The binder covers a mostly helical surface of a DUF1127 domain-containing protein from Pseudomonas. Aromatic and aliphatic side chains lie there among acidic and basic ones, with a loop near the end of the chain alongside. The binder is a nanobody (VHH) of 123 residues, numbered sequentially and not by an antibody scheme. All structures and outcomes here come from computation, not from experiment.

Target sequence: MNRTTAHQLLLLLRRIRYSDPDRAFAQFMRFTGYVDALQDTGAYEAETLRRLDQLGLNAFAQRRGRNLVGE

Starting nanobody: QVQLQESGGGLVQAGGSLRLSCTASGRVGIILSMGWFRQAPGKEREFVATVNTLDGSTDYADSVKGRFTISRDNAKNTVYLQMNSLKPEDTAVYYCAAARGDRIYSESDATYWGQGTQVTVSS

A model of the two together, with the target as the first chain:
């Protein structure tokens, strides 16, 4: 995985974790859309793509957990 | 890409019980909701039950409420439909559905579908 791709993934994960509550789902969908594009390149193993999905899901679940306490 | 595989259909007497299973594979981390639909011969496919994969919240069609229970095993990426007090009108092909959104109430909400499993309730 090249440095630019890794940097973009980190930025997208941070947007999920630290965005406004109302935007967290949209940021999660943005992350999964980026992983869709990585899948379409054919350059990544299925296991790598699943691990990326899990990182996004974990970030979203953690953000939503804070929302549930305050909402 | 997500694949859904149903199991557990069959023939059962009225008043009996049956448990359907649906296992998701592939990019399962993109799925926020799963559910069950059914289609009786000559009828439109109708919503049965749904579960949110993050908070576990559920909802049911009025026709099955109190008799059917949807549940999820997160570790196995599997949803279940426990069907109790079955009636002949429950006879249908039952379809598992999954979505990237956090709710499934209509066919248009679902992104992925299983092949269906036949449930036949005899009197």
């Amino acid at each position: 995985m090249n440095r630019t791709t890794a940097h973009q993934l980190l930025l997208l994960l941070r947007r999920i974790r630290y965005s406004d509550p109302d935007r967290a789902f949209a940021q999660f969908m943005r992350f999964t859309g980026y992983v869709d594009a990585l899948q379409d390149t054919g350059a990544y193993e299925a296991e790598t793509l699943r691990r990326l999905d899990q990182l996004g899901l974990n970030a979203f679940a953690q953000r939503r957990g804070r929302n549930l306490v305050g909402e | 890409q997500v694949q859904l595989q149903e199991s557990g259909g069959g023939l059962v007497q009225a008043g009996g019980s049956l448990r359907l299973s649906c296992t998701a594979s592939g990019r399962v981390g993109i799925i926020l909701s799963m559910g069950w639909f059914r289609q009786a011969p000559g009828k439109e496919r109708e919503f049965v039950a749904t579960v949110n994969t993050l908070d576990g919240s559920t909802d049911y069609a009025d026709s099955v409420k109190g008799r059917f229970t949807i549940s999820r095993d997160n570790a196995k990426n599997t949803v279940y439909l426990q069907m109790n007090s079955l009636k002949p009108e429950d006879t249908a092909v039952y379809y598992c559905a999954a979505a990237r959104g956090d709710r499934i109430y209509s066919e248009s909400d679902a992104t992925y579908w299983g092949q269906g499993t036949q449930v036949t309730v005899s009197s």

Each round makes one or more swaps in the baseline, the highest-ranked design up to that point, and is compared with it.

## Round 1: L54P and G101S

Together, the L54P and G101S changes seem to hurt predicted binding badly. In the baseline, Leu54 in CDR2 rests against the target's Leu57, Phe60 and Arg64, while Gly101 in CDR3 only grazes the target's Phe25. The variant cannot be placed reliably. Proline may cost hydrophobic contact and constrain the loop, but the swaps cannot be separated here, and both are dropped.

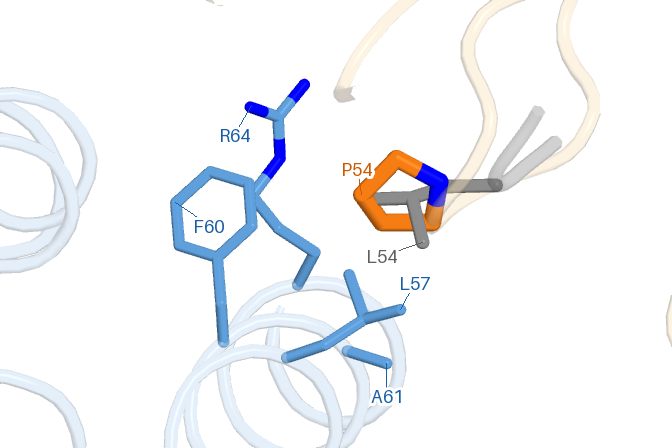
L54P beside the target's Leu57, Phe60 and Arg64, with the old side chain gray, the new one orange and target residues blue. Dashes in these pictures mark polar contacts in a single prediction; only those that persist from model to model count as bonds in the text.

## Round 2: R27Y

The R27Y variant is predicted to bind far less strongly than the baseline. Arg27 in CDR1 lies against the target's Val35 and Asp36, forms salt bridges with Asp36 and Asp53, and hydrogen-bonds to Gln39. With tyrosine, no dependable binding arrangement emerges. A neutral ring presumably cannot replace a positive charge between acidic side chains, so arginine stays.

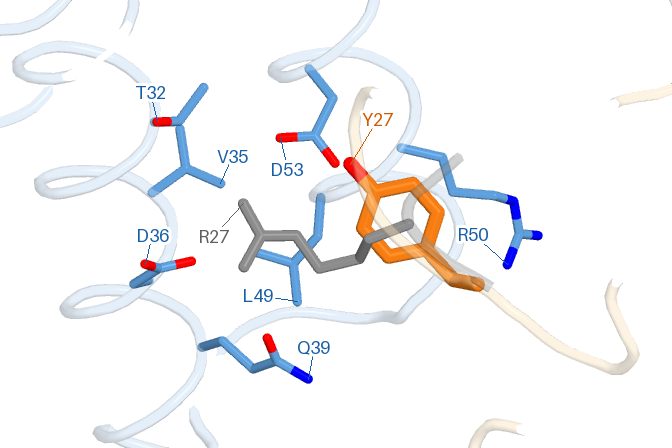
R27Y, laid onto the earlier design's pose, near the target's Val35, Asp36, Gln39 and Asp53.

## Round 3: G29A

It would seem that G29A leaves predicted affinity higher. Gly29 in CDR1 hardly reaches the target's Phe28, Asp53 and Leu57, whereas alanine settles against Asp53 and Leu57. The added methyl group probably fills a small gap, and it may also steady the loop. Ala29 joins the baseline.

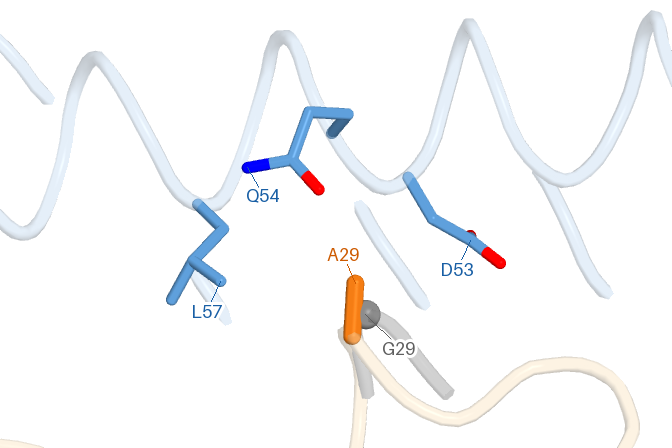
G29A next to the target's Asp53, Gln54 and Leu57.

## Round 4: R100Y

Variant R100Y, assessed against the target, shows a large loss in computed affinity. Arg100 in CDR3 leans on the target's Met29 and pairs with its Asp36, and the tyrosine variant has no trustworthy placement. Tyrosine offers a surface for methionine but no charge for aspartate, which likely explains the loss. The swap is discarded.

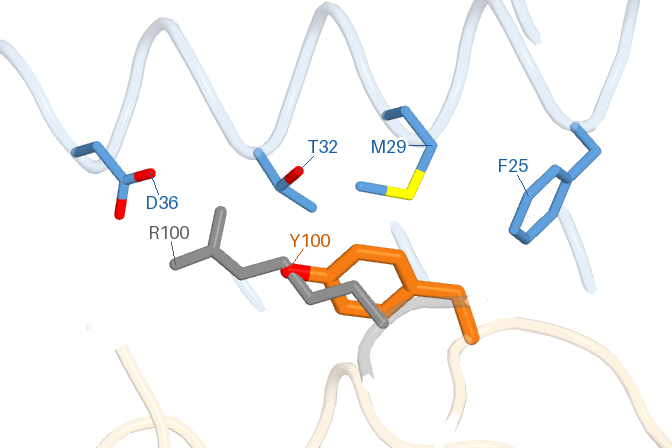
R100Y with the target's Phe25, Met29, Thr32 and Asp36.

## Round 5: L32N and L54G

The L32N and L54G pair seems to do great harm to modelled binding. Leu32 in CDR1 touches the target's Phe25, Phe28 and Phe60, of which asparagine keeps only Phe25. Gly54 holds none of the leucine's contacts. The binder also loses the Asp55 salt bridge to the target's Arg64 and the Ile30 contact with the target's Asp53, though its Gln1 now meets the target's Gln39.

Both swaps strip away nonpolar surface, a plausible cause that cannot be divided between them. Neither is kept.

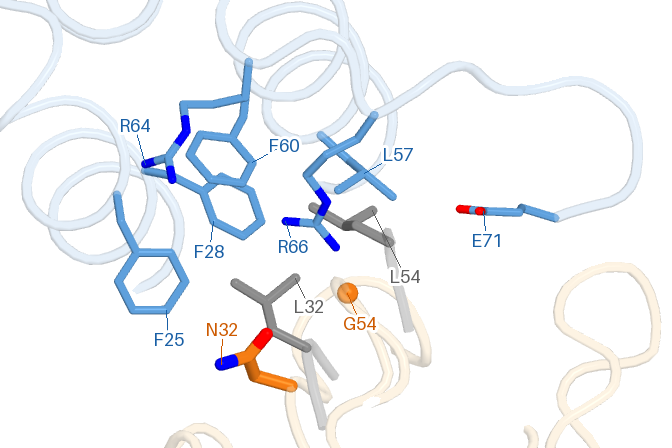
L32N and L54G among the target's Phe25, Phe28, Leu57, Phe60 and Arg64.

## Round 6: D102E

With D102E, the nanobody is expected to bind more strongly than the baseline. Asp102 in CDR3 only brushes the target's Phe25 and Arg64, but glutamate lies along Arg64 and forms a salt bridge with it. The charge is unchanged, so the benefit probably comes from the reach of one extra methylene. Glu102 is carried forward.

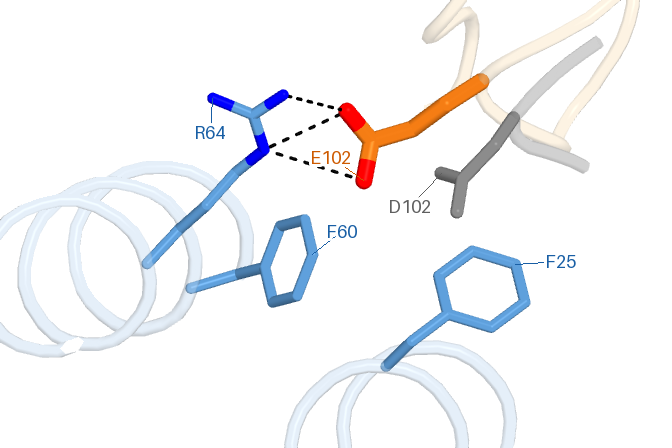
D102E facing the target's Phe25, Phe60 and Arg64.

## Round 7: D55Y and I104M

It appears that D55Y and I104M together raise predicted affinity. In CDR2, position 55 trades a salt bridge with the target's Arg64 for a tyrosine resting on the target's Arg66. Position 104 in CDR3 has no lasting target contact as either residue. Framework Asn74 now touches the target's Val69 and hydrogen-bonds to its backbone, and the binder's Glu102 meets the target's Phe25, while its Leu54 leaves Arg64.

Aromatic rings sit well against arginine, and Glu102 already supplies a partner for Arg64. Still, neither swap is tested alone, so the credit goes to the pair, and both enter the baseline.

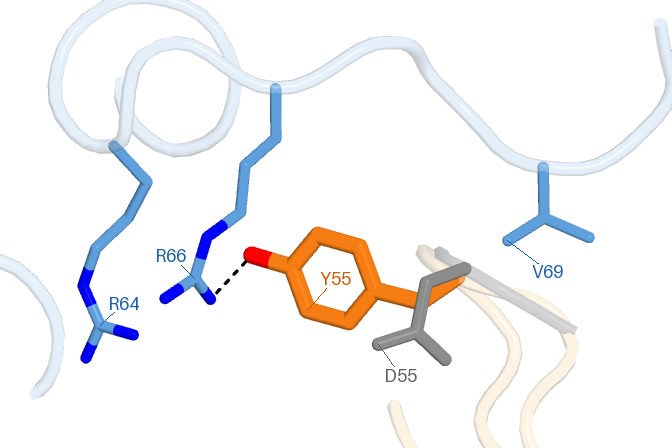
D55Y near the target's Arg64, Arg66 and Val69.

## Round 8: L32F

For variant L32F, the prediction is a steep drop in affinity. The binder's Leu32 at this stage contacts the target's Phe25 and Phe28, and phenylalanine adds Met29 and Leu57. Its neighbours adjust: Arg100 leaves the target's Met29 and hydrogen-bonds to Thr32, Arg27 no longer lies snugly against the target's Asp36, and Asn74 loses its backbone hydrogen bond.

The larger ring touches more of the target but apparently disturbs the fit around it. Leucine is retained.

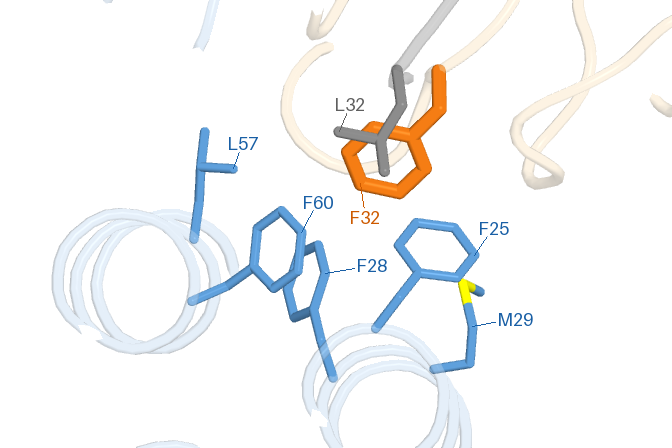
L32F amid the target's Phe25, Phe28, Met29, Leu57 and Phe60.

## Round 9: I30S

The I30S change seems to do almost nothing to predicted binding. Ile30 in CDR1 sits against the target's Thr32 and Asp53, which serine scarcely reaches. The binder's Arg27 closes in on Asp53 and its Arg100 on Thr32, perhaps making up the difference. The binder's Asn74 also lets go of the target's Val69 with no evident net cost. The baseline keeps Ile30.

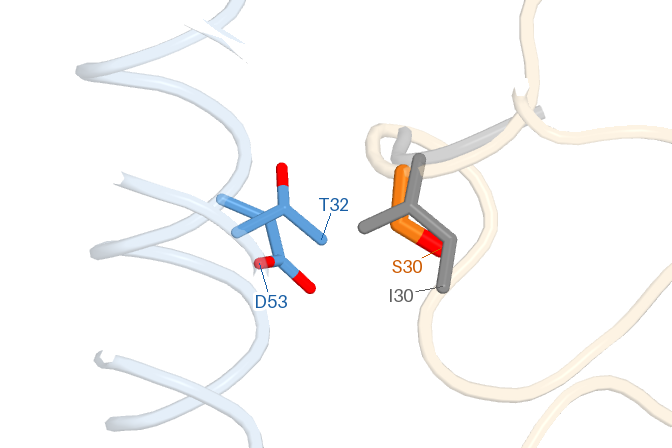
I30S beside the target's Thr32 and Asp53.

## Round 10: G56Q and R100Q

The variant carrying G56Q and R100Q is computed to bind less strongly than the baseline. Position 56 in CDR2 makes no persistent target contact before or after. The binder's Gln100 still lies on the target's Met29 but lacks the salt bridge to Asp36. The missing charge is the likelier cause, in line with round 4, though an effect of G56Q cannot be excluded. Both are set aside.

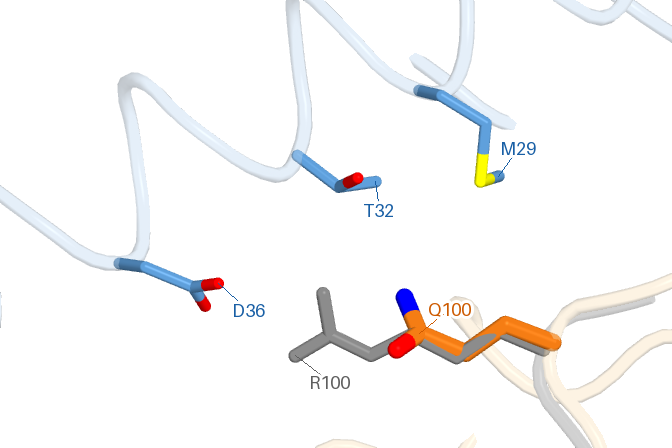
R100Q with the target's Met29, Thr32 and Asp36.

## Round 11: L32P

It would seem that L32P leaves modelled affinity much lower. The binder's Pro32 keeps the target's Phe25 but loses Phe28, and the nanobody shifts on the surface. Its Leu54 reaches the target's Phe25, its Tyr55 moves from Arg66 to Arg64, and its Arg100 hydrogen-bonds to Thr32. The contact of its Ile30 with the target's Asp53 and the Asn74 hydrogen bond disappear.

Proline is short and restricts the backbone. Taken with round 8, this suggests that the site needs leucine's particular size and shape, and the baseline stands.

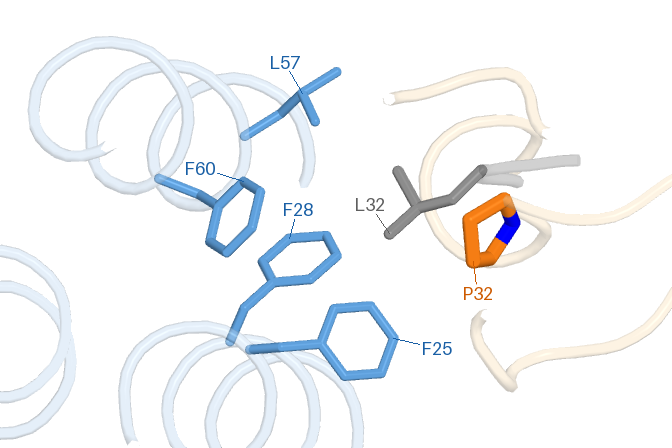
L32P by the target's Phe25, Phe28, Leu57 and Phe60.

## Round 12: A29F

Variant A29F shows essentially no change in computed affinity. The binder's Phe29 keeps alanine's contacts with the target's Asp53 and Leu57 and extends to Arg50, Gln54 and Glu71. Elsewhere, the binder's Tyr55 gains the target's Arg64 and its Glu102 gains Phe60. There is evidently room for a ring, but the added neighbours of position 29 are polar and may offer it little. Ala29 remains.

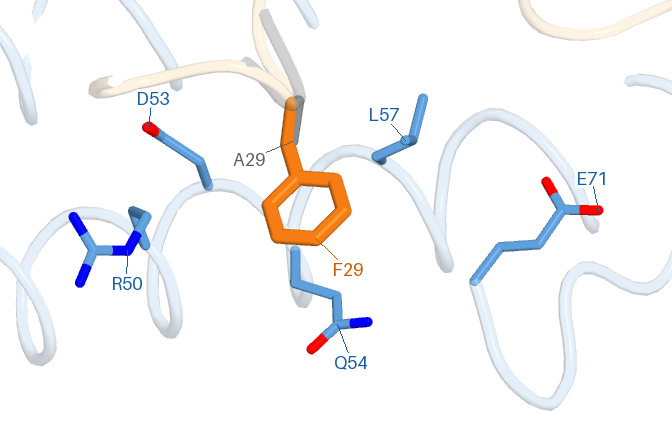
A29F alongside the target's Arg50, Asp53, Gln54, Leu57 and Glu71.

## Round 13: L54P

The L54P change, now made alone, seems to hurt predicted binding severely. In this baseline the binder's Leu54 nestles against the target's Phe60 and Leu68, while proline makes only glancing contact with Phe60. The binder's Tyr55 comes off the target's Arg66, and its Asn74 off Val69. Losing a hydrophobic anchor and altering the CDR2 backbone could both contribute, and may also account for round 1. Leu54 stays.

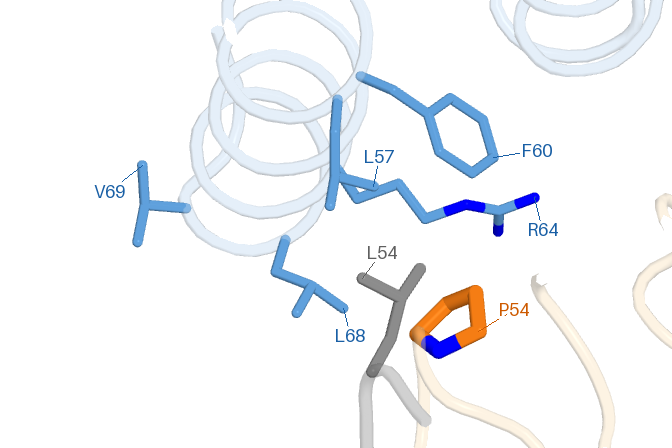
L54P near the target's Leu57, Phe60, Arg64, Leu68 and Val69.

## Round 14: G26L and G56A

With G26L and G56A, binding is predicted to be far weaker than in the baseline. Gly26 in CDR1 just skims the target's Arg50, Gly56 has no regular partner, and the variant finds no convincing position on the target. The contacts do not explain this. Either glycine may permit a loop shape or a close approach that a side chain prevents, and both glycines are kept.

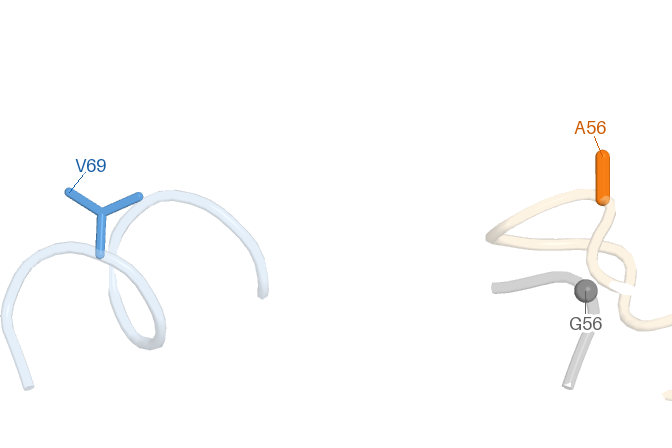
G56A and the target's Val69.

## Round 15: Y55Q

It appears that Y55Q leaves predicted affinity about where it was. The binder's Gln55 gives up tyrosine's contact with the target's Arg66 and only grazes Arg64. Its Asn74 parts from the target's Val69, while its Glu102 picks up Phe60. Neither the ring nor the Asn74 contacts therefore look essential, which cautions against crediting them with the gain in round 7. The baseline keeps Tyr55.

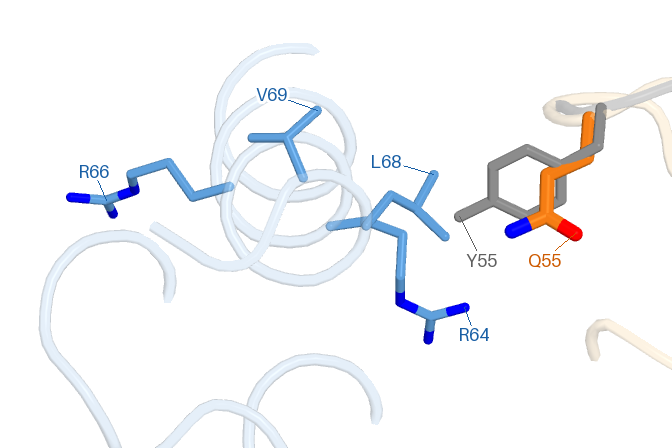
Y55Q with the target's Arg64, Arg66, Leu68 and Val69.

## Round 16: L32F and E102R

For the variant with L32F and E102R, the model gives a large loss in affinity. The binder's Phe32 adds the target's Leu57 to Phe25 and Phe28. Its Arg102 still touches Phe25 but, being positive, cannot pair with the target's Arg64. The binder's Tyr55 and Asn74 lose their hold on the target's loop, and its Arg100 gains a hydrogen bond to the target's Thr32.

Like charges should repel, but L32F is already very costly alone, so the share of E102R is unknown. Neither swap is adopted.

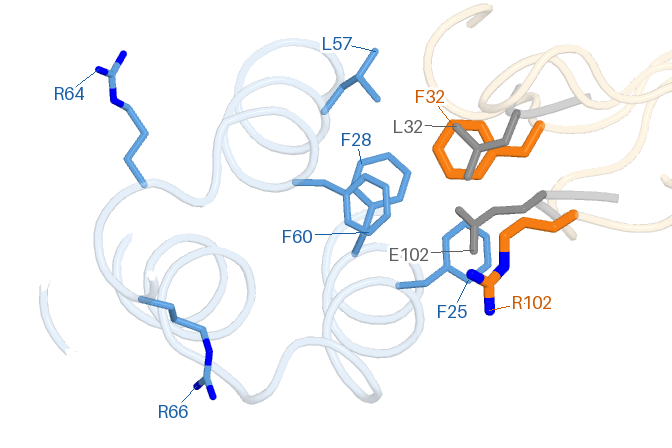
L32F and E102R among the target's Phe25, Phe28, Leu57, Phe60 and Arg64.

## Round 17: R27K

The R27K change seems to weaken modelled binding sharply. The binder's Arg27 engages the target's Val35, Asp36, Gln39 and Asp53, and with lysine there is no credible model of the complex. Since lysine is also positive, charge alone appears insufficient. Arginine's longer reach and broad guanidinium group can serve several partners at once, which is probably what this site requires. Arg27 is retained.

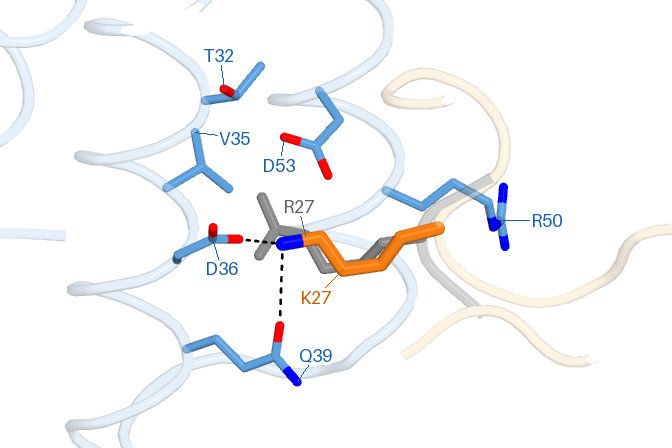
R27K near the target's Val35, Asp36, Gln39 and Asp53.

## Round 18: R100L and E102D

The nanobody bearing R100L and E102D is expected to bind much less strongly than the baseline. Its Arg100 and Glu102 had formed salt bridges with the target's Asp36 and Arg64 and rested on Met29 and Phe25, and the variant cannot be docked with any certainty. Leucine removes one charge and aspartate draws the other back. Rounds 4 and 6 suggest that both could contribute, and both are dropped.

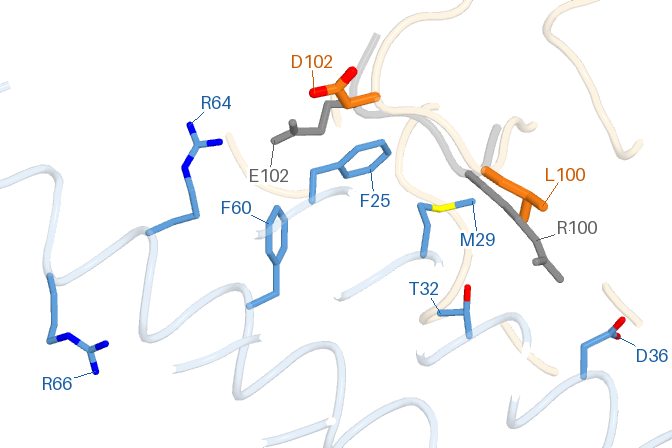
R100L and E102D with the target's Phe25, Met29, Asp36 and Arg64.

## Round 19: R27H and R100H

It would seem that R27H and R100H together leave predicted affinity far lower. Both binder arginines pair with the target's Asp36, and Arg27 also with Asp53. With histidines, no reliable complex is obtained. Histidine is shorter and mostly uncharged at neutral pH, so it likely replaces neither, though the two effects are not separated. The baseline is unchanged.

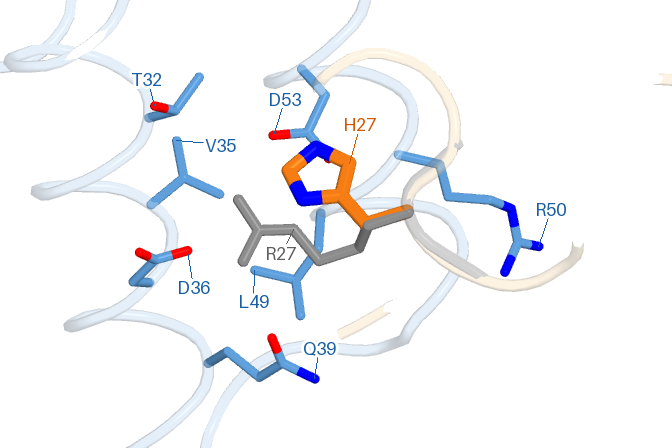
R27H, laid onto the earlier design's pose, beside the target's Val35, Asp36, Gln39 and Asp53.

## The final design

The best design overall is the one from round 7, carrying G29A, D55Y, D102E and I104M. It is predicted to bind far better than the starting nanobody, and its interface is modelled with confidence.

Final sequence: QVQLQESGGGLVQAGGSLRLSCTASGRVAIILSMGWFRQAPGKEREFVATVNTLYGSTDYADSVKGRFTISRDNAKNTVYLQMNSLKPEDTAVYYCAAARGERMYSESDATYWGQGTQVTVSS

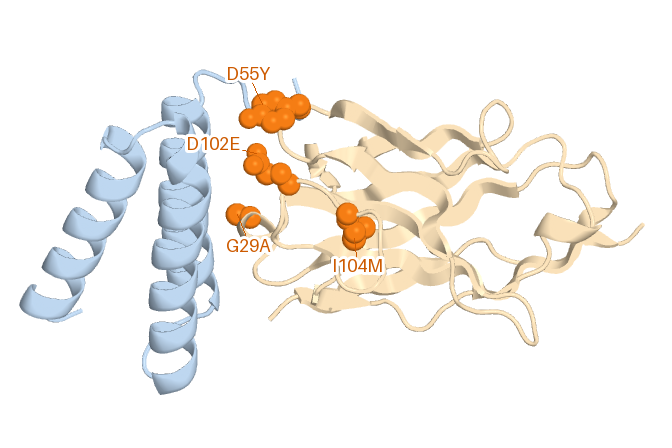
The whole final complex, with the target pale blue, the binder pale orange and the side chains that differ from the start as orange spheres.

## What this target wants

The predictions favor arginine at binder positions 27 and 100, facing the acidic patch formed by the target's Asp36 and Asp53. Even lysine falls far short at 27, and every variant lacking Arg100 fares worse. They also favor leucine at binder position 32, against the target's Phe25 and Phe28, and at 54, against its Phe60 and Leu68. Glutamate at 102 is preferred to aspartate, apparently because it reaches the target's Arg64.

At binder position 29, alanine improves on glycine, and phenylalanine adds nothing further. Position 30 tolerates serine and position 55 glutamine, while the role of Met104 is unresolved.

The predictions argue against replacing either arginine, putting proline in place of either leucine, enlarging Leu32 to phenylalanine, or changing Gly26 and Gly56 together. On this surface, a side chain of the right length, shape and charge appears to count for more than one that simply touches more of the target.